# Antibody Fv variants against heat shock protein 15

Target, heat shock protein 15 from Pseudomonadota: MPSDVEAIRLDKWLWAARFYKTRSLASDAINGGKVHVNGQRTKAAKDIKIGTEITINKNGYTWHIAVTALTGQRRPAKEADLLYQETPESHNKRQHQIQAEREQKELLGFSGIDHKPNKKDRRLIHRFKHS

Starting Fv: VH: QVQLQESGPGLVKPSETLSLTCTVSGFSILTSQLHWVRQAPGKGLEWLGVITGGGNTSYNTPFTSRLTISVDTSKNQFSLKLSSVTAADTAVYYCARQSFTSIDHWGQGTLVTVSS VL: EIVLTQSPDFQSVTPKEKVTITCRASQSVSGNLHWYQQKPDQSPKLLIKHATTLESGIPSRFSGSGSGTDFTLTINSLEAEDAATYYCQQSQAGPSTFGQGTKLEIK

Predicted structure:
């Protein structure tokens, strides 16, 4: 997992590390405030280096990471987490959130709740009933 | 306190598989990068590879066909298997922890001798 | 692969003298160069991380400098306990590599 550059654009790195499927999606997330560098909002073109701290809010989950390697090429999924080190606190919080959501989903699915007021806004809620 | 401890057989026959385990404590294996480094008697340090708590690996080029590094997070262990060994694989093997980009803690090392 | 070449391979030194060890990389490693000390029959010990940052617990007589391709470890007033082999290591590019080592002995 070599770093082959000394600095790289934030949007390219996030794509290379597989946090986003495309650079455009990474850029949108940065510009929308879902990605902070060293605690601050930033631009997609921000150059980052090894040691840069990044906070990523994606799909209701949060990663707090430090960059440990840079690459200009998108890495296979099995290599992506070699590019960063996540804090234990961030990892544990996300795992607890995943487990809590699993438990809530089982309870709601078991209750058999049927609720139909606004179908346009309820696609995520309807997933509870099918799990 | 951070600790790493290598364990495994000290003698391995040629053509067999060298197998070592590193047991860790005092830090989270789940968010760490963990290395194997070896040192042949009287020689320098040779980097073998790295694994993350998620099981992702990167290996030194000469070893890609023979080396497997794996992790068992429930046991706080990661391991090394090096197949088809020869006398050239005789070395002290170290496991070590990476913090950011540097290796800040090393195990005590274990000598593995490859001999008939 | 980035080759790290240390100089000298061996040096016999007098206590209280200033000692300089160099590490030259075959291509830029930016500041991702680390220094380790290894005493006989011991594990390596991190001295300097990221070219210039002293690891906690390491005496202030040790210092590091450089970036890119040329790096220096300096021991400003050598003590007898500093007799050891010193290695540089780059973490900029995979595979990670070590220099060949520099052995210091006391006269």
């Amino acid at each position: 997992m070599p770093s082959d550059v000394e600095a790289i654009r934030l949007d390219k790195w996030l794509w290379a590390a597989r946090f986003y499927k495309t650079r455009s999606l990474a850029s949108d997330a940065i510009n929308g405030g879902k990605v902070h560098v060293n605690g601050q909002r930033t631009k997609a073109a921000k150059d980052i280096k090894i040691g840069t701290e990044i906070t990523i809010n994606k799909n209701g989950y949060t990663w707090h990471i430090a960059v440990t390697a840079l690459t200009g090429q998108r890495r296979p999924a099995k290599e992506a987490d070699l590019l960063y080190q996540e804090t234990p606190e961030s990892h544990n919080k996300r795992q607890h959130q995943i487990q809590a959501e699993r438990e809530q989903k089982e309870l709601l699915g078991f209750s058999g709740i049927d609720h139909k007021p606004n179908k346009k806004d309820r696609r995520l809620i309807h997933r509870f009933k099918h799990s | 306190q951070v600790q790493l401890q290598e364990s495994g057989p000290g003698l391995v026959k040629p053509s067999e598989t060298l197998s070592l385990t590193c047991t860790v404590s005092g830090f989270s294996i789940l968010t760490s990068q963990l290395h194997w480094v070896r040192q042949a008697p009287g020689k320098g340090l040779e980097w073998l590879g790295v694994i993350t708590g998620g099981g992702n690996t990167s290996y030194n080029t000469p070893f890609t066909s023979r080396l497997t590094i794996s992790v068992d997070t429930s046991k706080n262990q990661f391991s090394l298997k090096l197949s088809s060994v020869t006398a050239a694989d005789t070395a002290v093997y170290y496991c070590a922890r990476q913090s950011f980009t540097s290796i800040d803690h090393w195990g005590q090392g274990t000598l593995v001798t490859v001999s008939s | 692969e980035i080759v790290l070449t240390q100089s000298p391979d061996f040096q016999s030194v007098t206590p209280k003298e200033k000692v300089t060890i160099t590490c030259r990389a075959s291509q830029s490693v930016s500041g991702n160069l680390h220094w380790y000390q290894q005493k006989p029959d011991q594990s390596p010990k991190l001295l300097i991380k990221h070219a210039t940052t002293l690891e906690s617990g390491i005496p202030s007589r040790f210092s590091g400098s450089g970036s890119g391709t040329d790096f220096t470890l300096t021991i400003n007033s050598l003590e007898a306990e500093d007799a050891a082999t010193y290695y540089c290591q780059q973490s900029q590019a995979g595979p990670s590599t070590f220099g060949q080592g520099t052995k210091l002995e006391i006269k």

The site centres on target residues A77 to H91, a stretch of loop, helix and strand that includes the acidic D81 and the hydrophobic L82. It also takes in I50, G51, A66 to T68, and V5 and E6 near the N-terminus. Binder residues carry H: or L: for the heavy or light chain, and unprefixed residues belong to the target. Numbering is sequential along each chain, with no antibody scheme applied.

Nothing here is measured in a lab: structures and outcomes are both computed predictions. Each round is compared with the incumbent, the best design up to that point.

## CDR-L3 and the target's N-terminus

Round 1 is L:A93S, classed as neutral for predicted affinity. The alanine only grazes P2 and S3, and the serine finds no lasting partner. Its neighbour L:Q92 stops packing against S3 at no apparent cost, which suggests that this contact matters little. The starting design remains the incumbent.

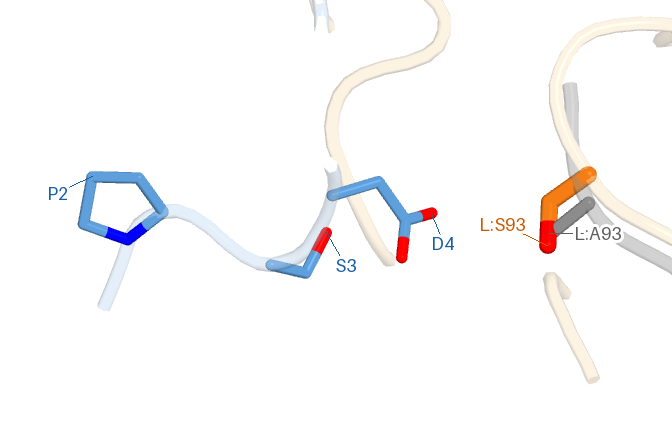
L:A93S beside P2, S3 and D4, with the old side chain in gray, the new one in orange and target residues in blue. Each close-up shows one of several predicted models, with close polar atoms joined by dashes; the text goes by what most predictions agree on, which may be fewer bonds.

Under round 2's L:S91N and L:G94F, interaction with the target is predicted to be favoured. L:S91 has no stable contact, and the asparagine just reaches T68. Where L:G94 brushes M1 and P2, the phenylalanine packs against P2 and L82. An aromatic ring covering nonpolar side chains is a plausible source of the gain, but neither replacement is tested alone. Both are carried forward.

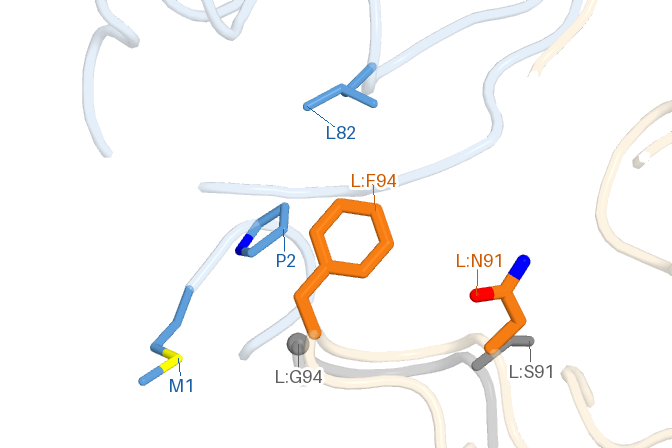
L:G94F and L:S91N, shown with M1, P2 and L82.

## CDR-H2 along A77 to L82

For H:N56G in round 3, the computed binding outlook is strongly positive. The asparagine hydrogen-bonds to D81 and the backbone of A77 and K78, and packs against K78 and D81. Glycine merely skims K78, D81 and L82, and H:T101 also loses its packing on I50.

The contacts alone do not explain this gain. Perhaps asparagine fits here only with some strain, which a smaller residue relieves. H:G56 joins the incumbent.

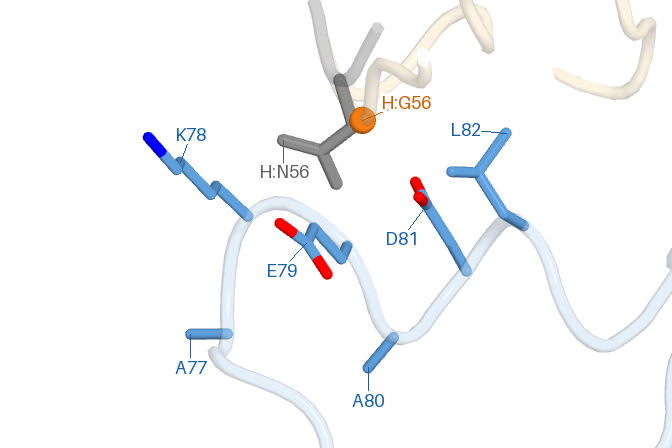
H:N56G against the target stretch from A77 to L82.

With H:G55E and H:G56Y in round 4, predicted affinity falls sharply. Both glycines lie lightly against K78 and D81, with H:G56 also near L82. The variant cannot be placed reliably, so its contacts are unknown. A carboxylate near D81 could be repelled, and a tyrosine could be too large for the space. Neither is kept.

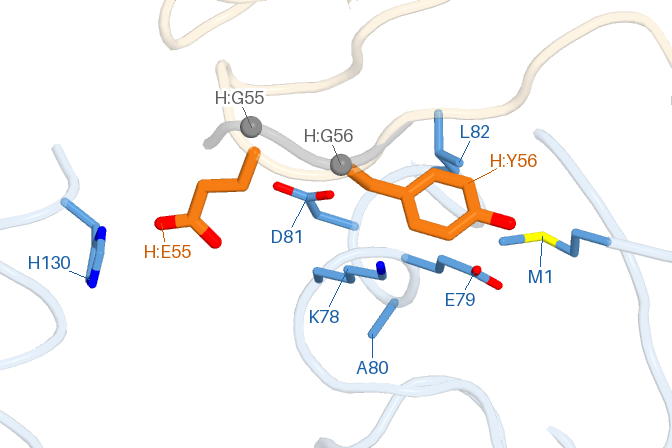
H:G55E and H:G56Y laid onto the earlier design's pose, with M1, K78 to L82 and H130.

Round 5 pairs H:G56E with H:S58V and is classed as strongly affinity-reducing in the prediction. The outgoing residues make only glancing contacts, H:S58 with L82 alone, and again no trustworthy binding geometry emerges. Glutamate would bring bulk and negative charge toward E79 and D81, although this round cannot separate its effect from the valine's. The incumbent stands.

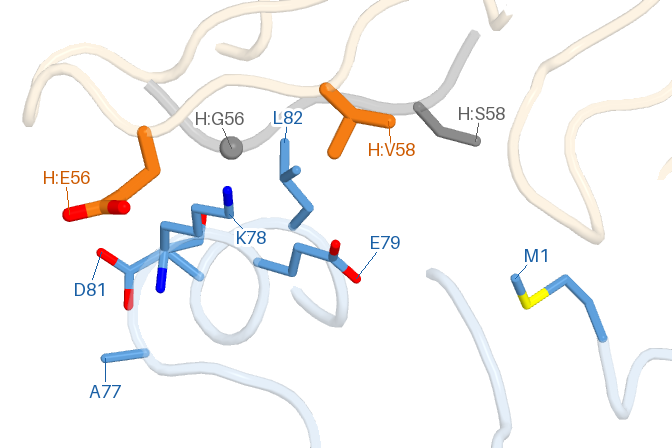
H:G56E and H:S58V, shown with target residues including K78, E79, D81 and L82.

## The loops around Q85 and H91

Under H:S99T and L:F94T in round 6, the modelled interaction is disfavoured. Serine and threonine at H:99 both graze Q85. L:F94, which in this incumbent only brushes M1 and S3, gives way to a threonine that brushes M1, while H:T31 gains a backbone hydrogen bond to Q85. These small shifts offer no clear reason for the loss, and the pair is dropped.

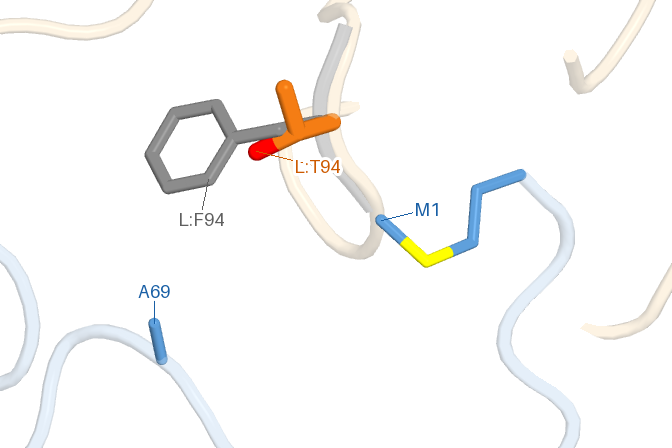
L:F94T, shown with M1 and A69.

Round 7 brings H:T31R and L:S30D, and the predicted binding outlook is strongly negative. H:T31 packs against E86 and H91, whereas arginine keeps H91, adds a hydrogen bond to it and gives up E86. L:S30 rests against E6, but aspartate makes only faint contact with E6 and K49.

Elsewhere, H:L30 stops packing on H91 and H:Q33 loses its hydrogen bond to T68, while H:F100 gains packing on T68. The long arginine may displace CDR-H1, the aspartate may be repelled by E6, or both. Neither is retained.

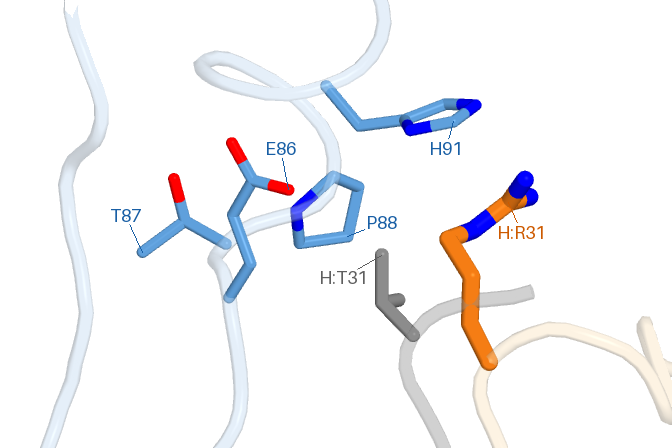
H:T31R beside E86, T87, P88 and H91.

With round 8's H:T52N and H:F100Y, computed affinity falls. H:T52 hydrogen-bonds to D81 and packs against both D81 and L82. Asparagine bonds to the D81 backbone instead and loses the L82 packing. At H:100, either ring touches G51 and the backbone bond to Q85 survives, but tyrosine trades I50 for A66 as H:T101 picks up I50. Losing threonine's fit against D81 and L82 may be the cost, though the tyrosine could contribute. The incumbent is unchanged.

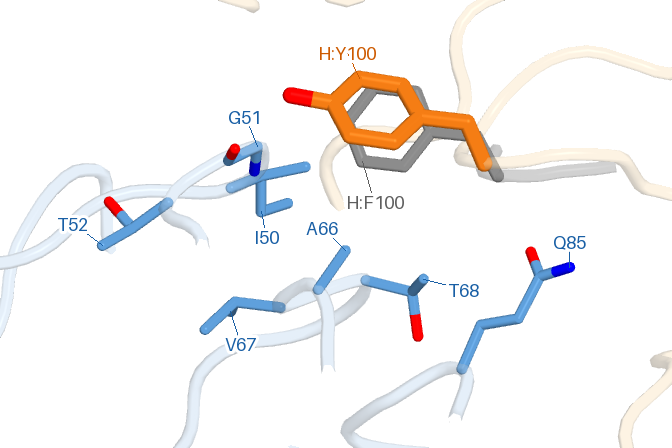
H:F100Y among target residues including I50, G51, A66 and Q85.

## CDR-H2 at D81

Round 9 combines H:G56S and L:S96Y, and its predicted classification is affinity-enhancing. In place of glycine's light contacts, H:S56 hydrogen-bonds to D81 and the K78 backbone and packs against E79 and L82. L:S96 has no regular partner, and the tyrosine just reaches T68. Further off, H:T31 gains a backbone hydrogen bond to Q85, H:Q33 bonds to the Y84 backbone, and H:T101 packs against I50.

Serine may be small enough to fit where asparagine does less well, while offering a hydroxyl that glycine lacks. The tyrosine's share of the gain is unknown, and both replacements enter the incumbent.

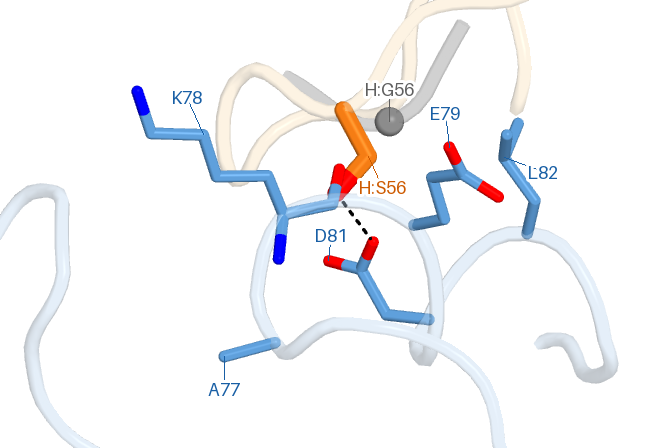
H:G56S beside A77, K78, E79, D81 and L82.

Under H:T52P and L:S30T in round 10, binding is expected to be strongly disfavoured. Proline still packs against D81 and L82, but it has no donor to replace threonine's hydrogen bond to D81, and it restricts the backbone. L:S30 has no persistent contact in this incumbent, whereas threonine packs against E6. H:T31 also gains packing on T87 and P88. The lost D81 bond is a reasonable suspect, although the replacements are not separated. Both are discarded.

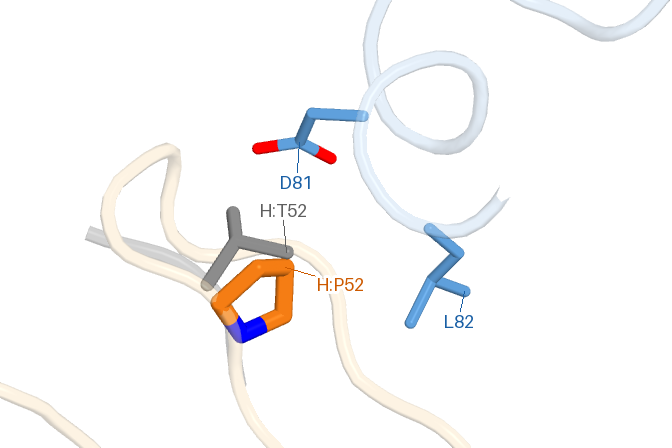
H:T52P next to D81 and L82.

For H:T52R alone, in round 11, the modelled binding outlook is strongly negative. Threonine sits snugly on D81 and L82, while the arginine variant has no dependable pose. One might expect a salt bridge with D81, but the position probably lacks room for so long a side chain. H:T52 stays.

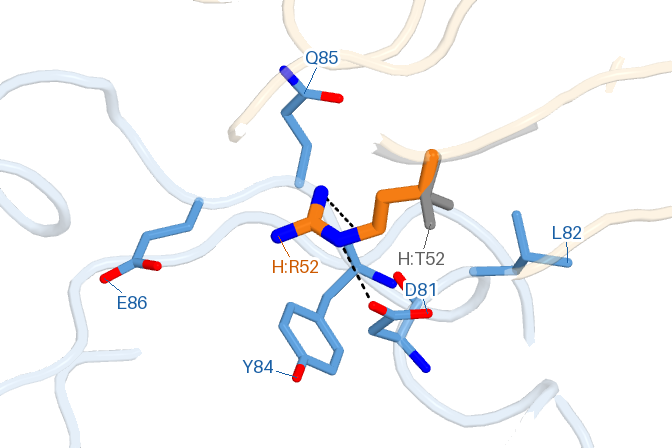
H:T52R, shown with D81, L82, Y84, Q85 and E86.

With H:S56E in round 12, predicted affinity drops steeply. Serine bonds to D81 and the K78 backbone, and with glutamate the complex is too uncertain to read contacts from. A carboxylate cannot donate those bonds and would sit close to E79 and D81. This single replacement suggests that glutamate could also have been enough to cause the loss in round 5. H:S56 stays.

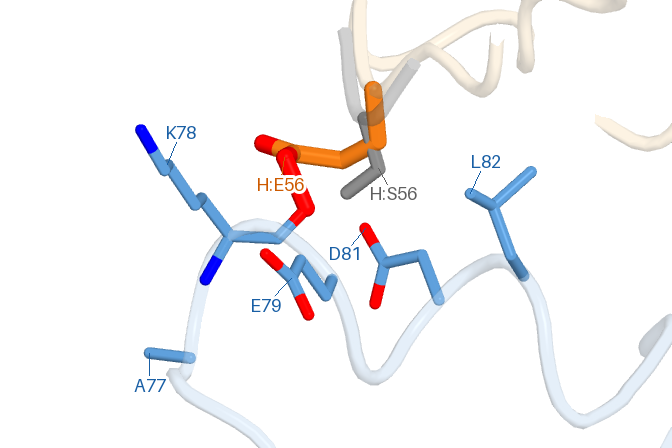
H:S56E beside A77, K78, E79, D81 and L82.

## The I50 patch, the H91 edge and the centre

Round 13 is H:T101I, classed as affinity-neutral in the model. Both side chains are beta-branched and both pack against I50, so the hydroxyl seems dispensable and the extra hydrophobic bulk brings no evident benefit. The incumbent keeps threonine.

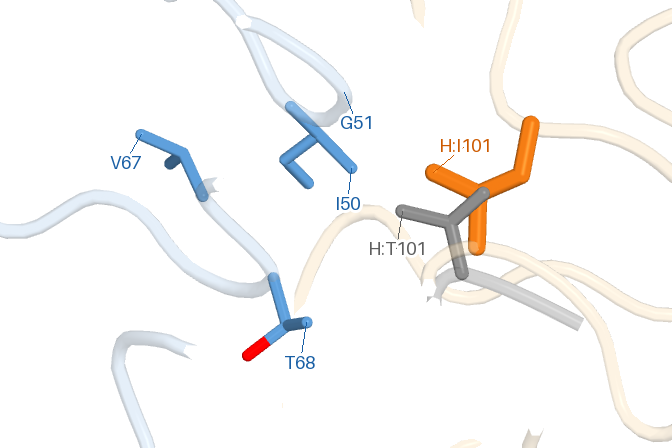
H:T101I, shown with I50, G51, V67 and T68.

Under round 14's H:G54Y, the interaction is predicted to be essentially unaffected. Glycine grazes D81, whereas tyrosine reaches out to hydrogen-bond with H91, and H:T31 gains packing on P88. There is apparently room for a ring here, but the new bond may do little more than replace one with water. The replacement is not adopted.

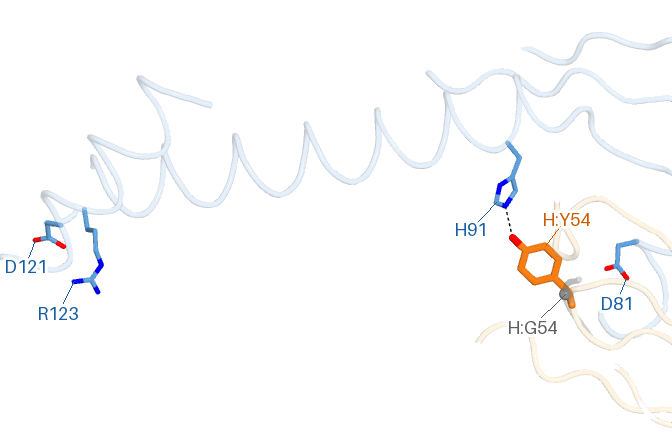
H:G54Y, shown with D81, H91, D121 and R123.

For L:N32W in round 15, the computed binding outlook is strongly negative. Asparagine packs against I50, and tryptophan against both I50 and G51. That added contact does not account for the loss, though the indole may be too bulky to let the neighbouring loops settle. L:N32 is retained.

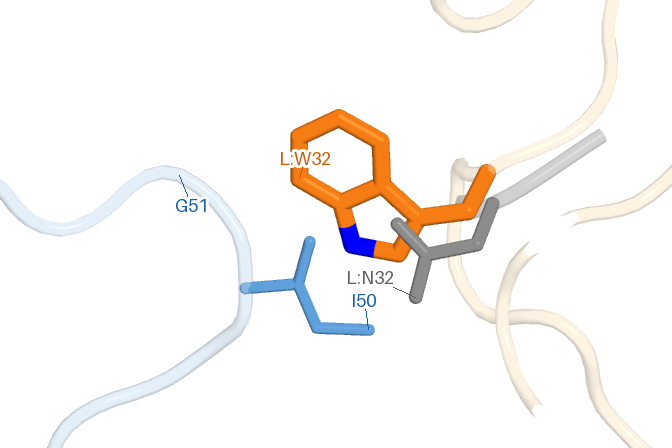
L:N32W next to I50 and G51.

With H:Q33L and H:S99G in round 16, expected affinity falls a long way. H:Q33 hydrogen-bonds to T68 and the backbone of L82 and Y84, linking separate segments of the target. Leucine has no polar group for that job and only packs against Q85. H:99 grazes Q85 as either serine or glycine, and H:Q98 gains a backbone bond to Q85. Losing the glutamine's bonds is the likeliest explanation, but glycine could also loosen CDR-H3. The incumbent holds.

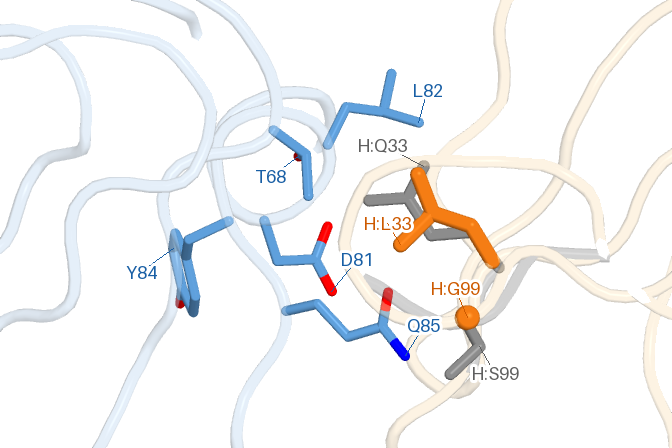
H:Q33L and H:S99G, shown with T68, D81, L82, Y84 and Q85.

## The interface as a whole

The best design of the series is the round 9 variant, which differs from the start by H:N56S, L:S91N, L:G94F and L:S96Y. Its predicted binding is far better than the starting Fv's, and its interface is modelled with confidence.

Its sequence: VH: QVQLQESGPGLVKPSETLSLTCTVSGFSILTSQLHWVRQAPGKGLEWLGVITGGGSTSYNTPFTSRLTISVDTSKNQFSLKLSSVTAADTAVYYCARQSFTSIDHWGQGTLVTVSS VL: EIVLTQSPDFQSVTPKEKVTITCRASQSVSGNLHWYQQKPDQSPKLLIKHATTLESGIPSRFSGSGSGTDFTLTINSLEAEDAATYYCQQNQAFPYTFGQGTKLEIK

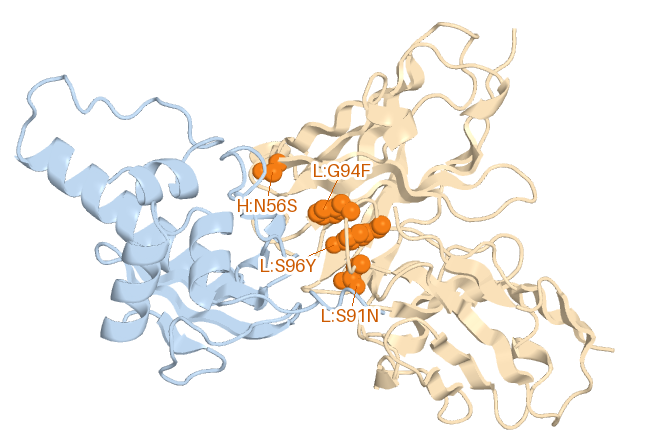
The whole final complex, with the target in pale blue, the binder in pale orange and the side chains that differ from the start as orange spheres.

The predictions favour small, uncharged side chains facing D81 and L82: threonine at H:52 and serine at H:56, where glycine also does well. At the centre they favour glutamine at H:33, bonding to T68 and the target backbone, supported by H:T31 and the aromatic H:F100, which combine packing with backbone bonds to Q85. Around this core, L:F94 covers L82, L:S28 bonds to E6, and I50 is met by the modestly sized L:N32 and by threonine or isoleucine at H:101. L:N91, L:F94 and L:Y96 each arrive in a favourable pair, so their individual worth is unsettled.

The clearest things to avoid, each predicted to be costly on its own, are arginine at H:52, glutamate at H:56 and tryptophan at L:32. Paired replacements also argue, less directly, against bulk at H:56, acidic residues near D81 or E6, arginine at H:31, and removing the hydrogen-bonding groups at H:33 or H:52. On this surface, the predictions favour a side chain that fits the available space over one that simply adds contacts.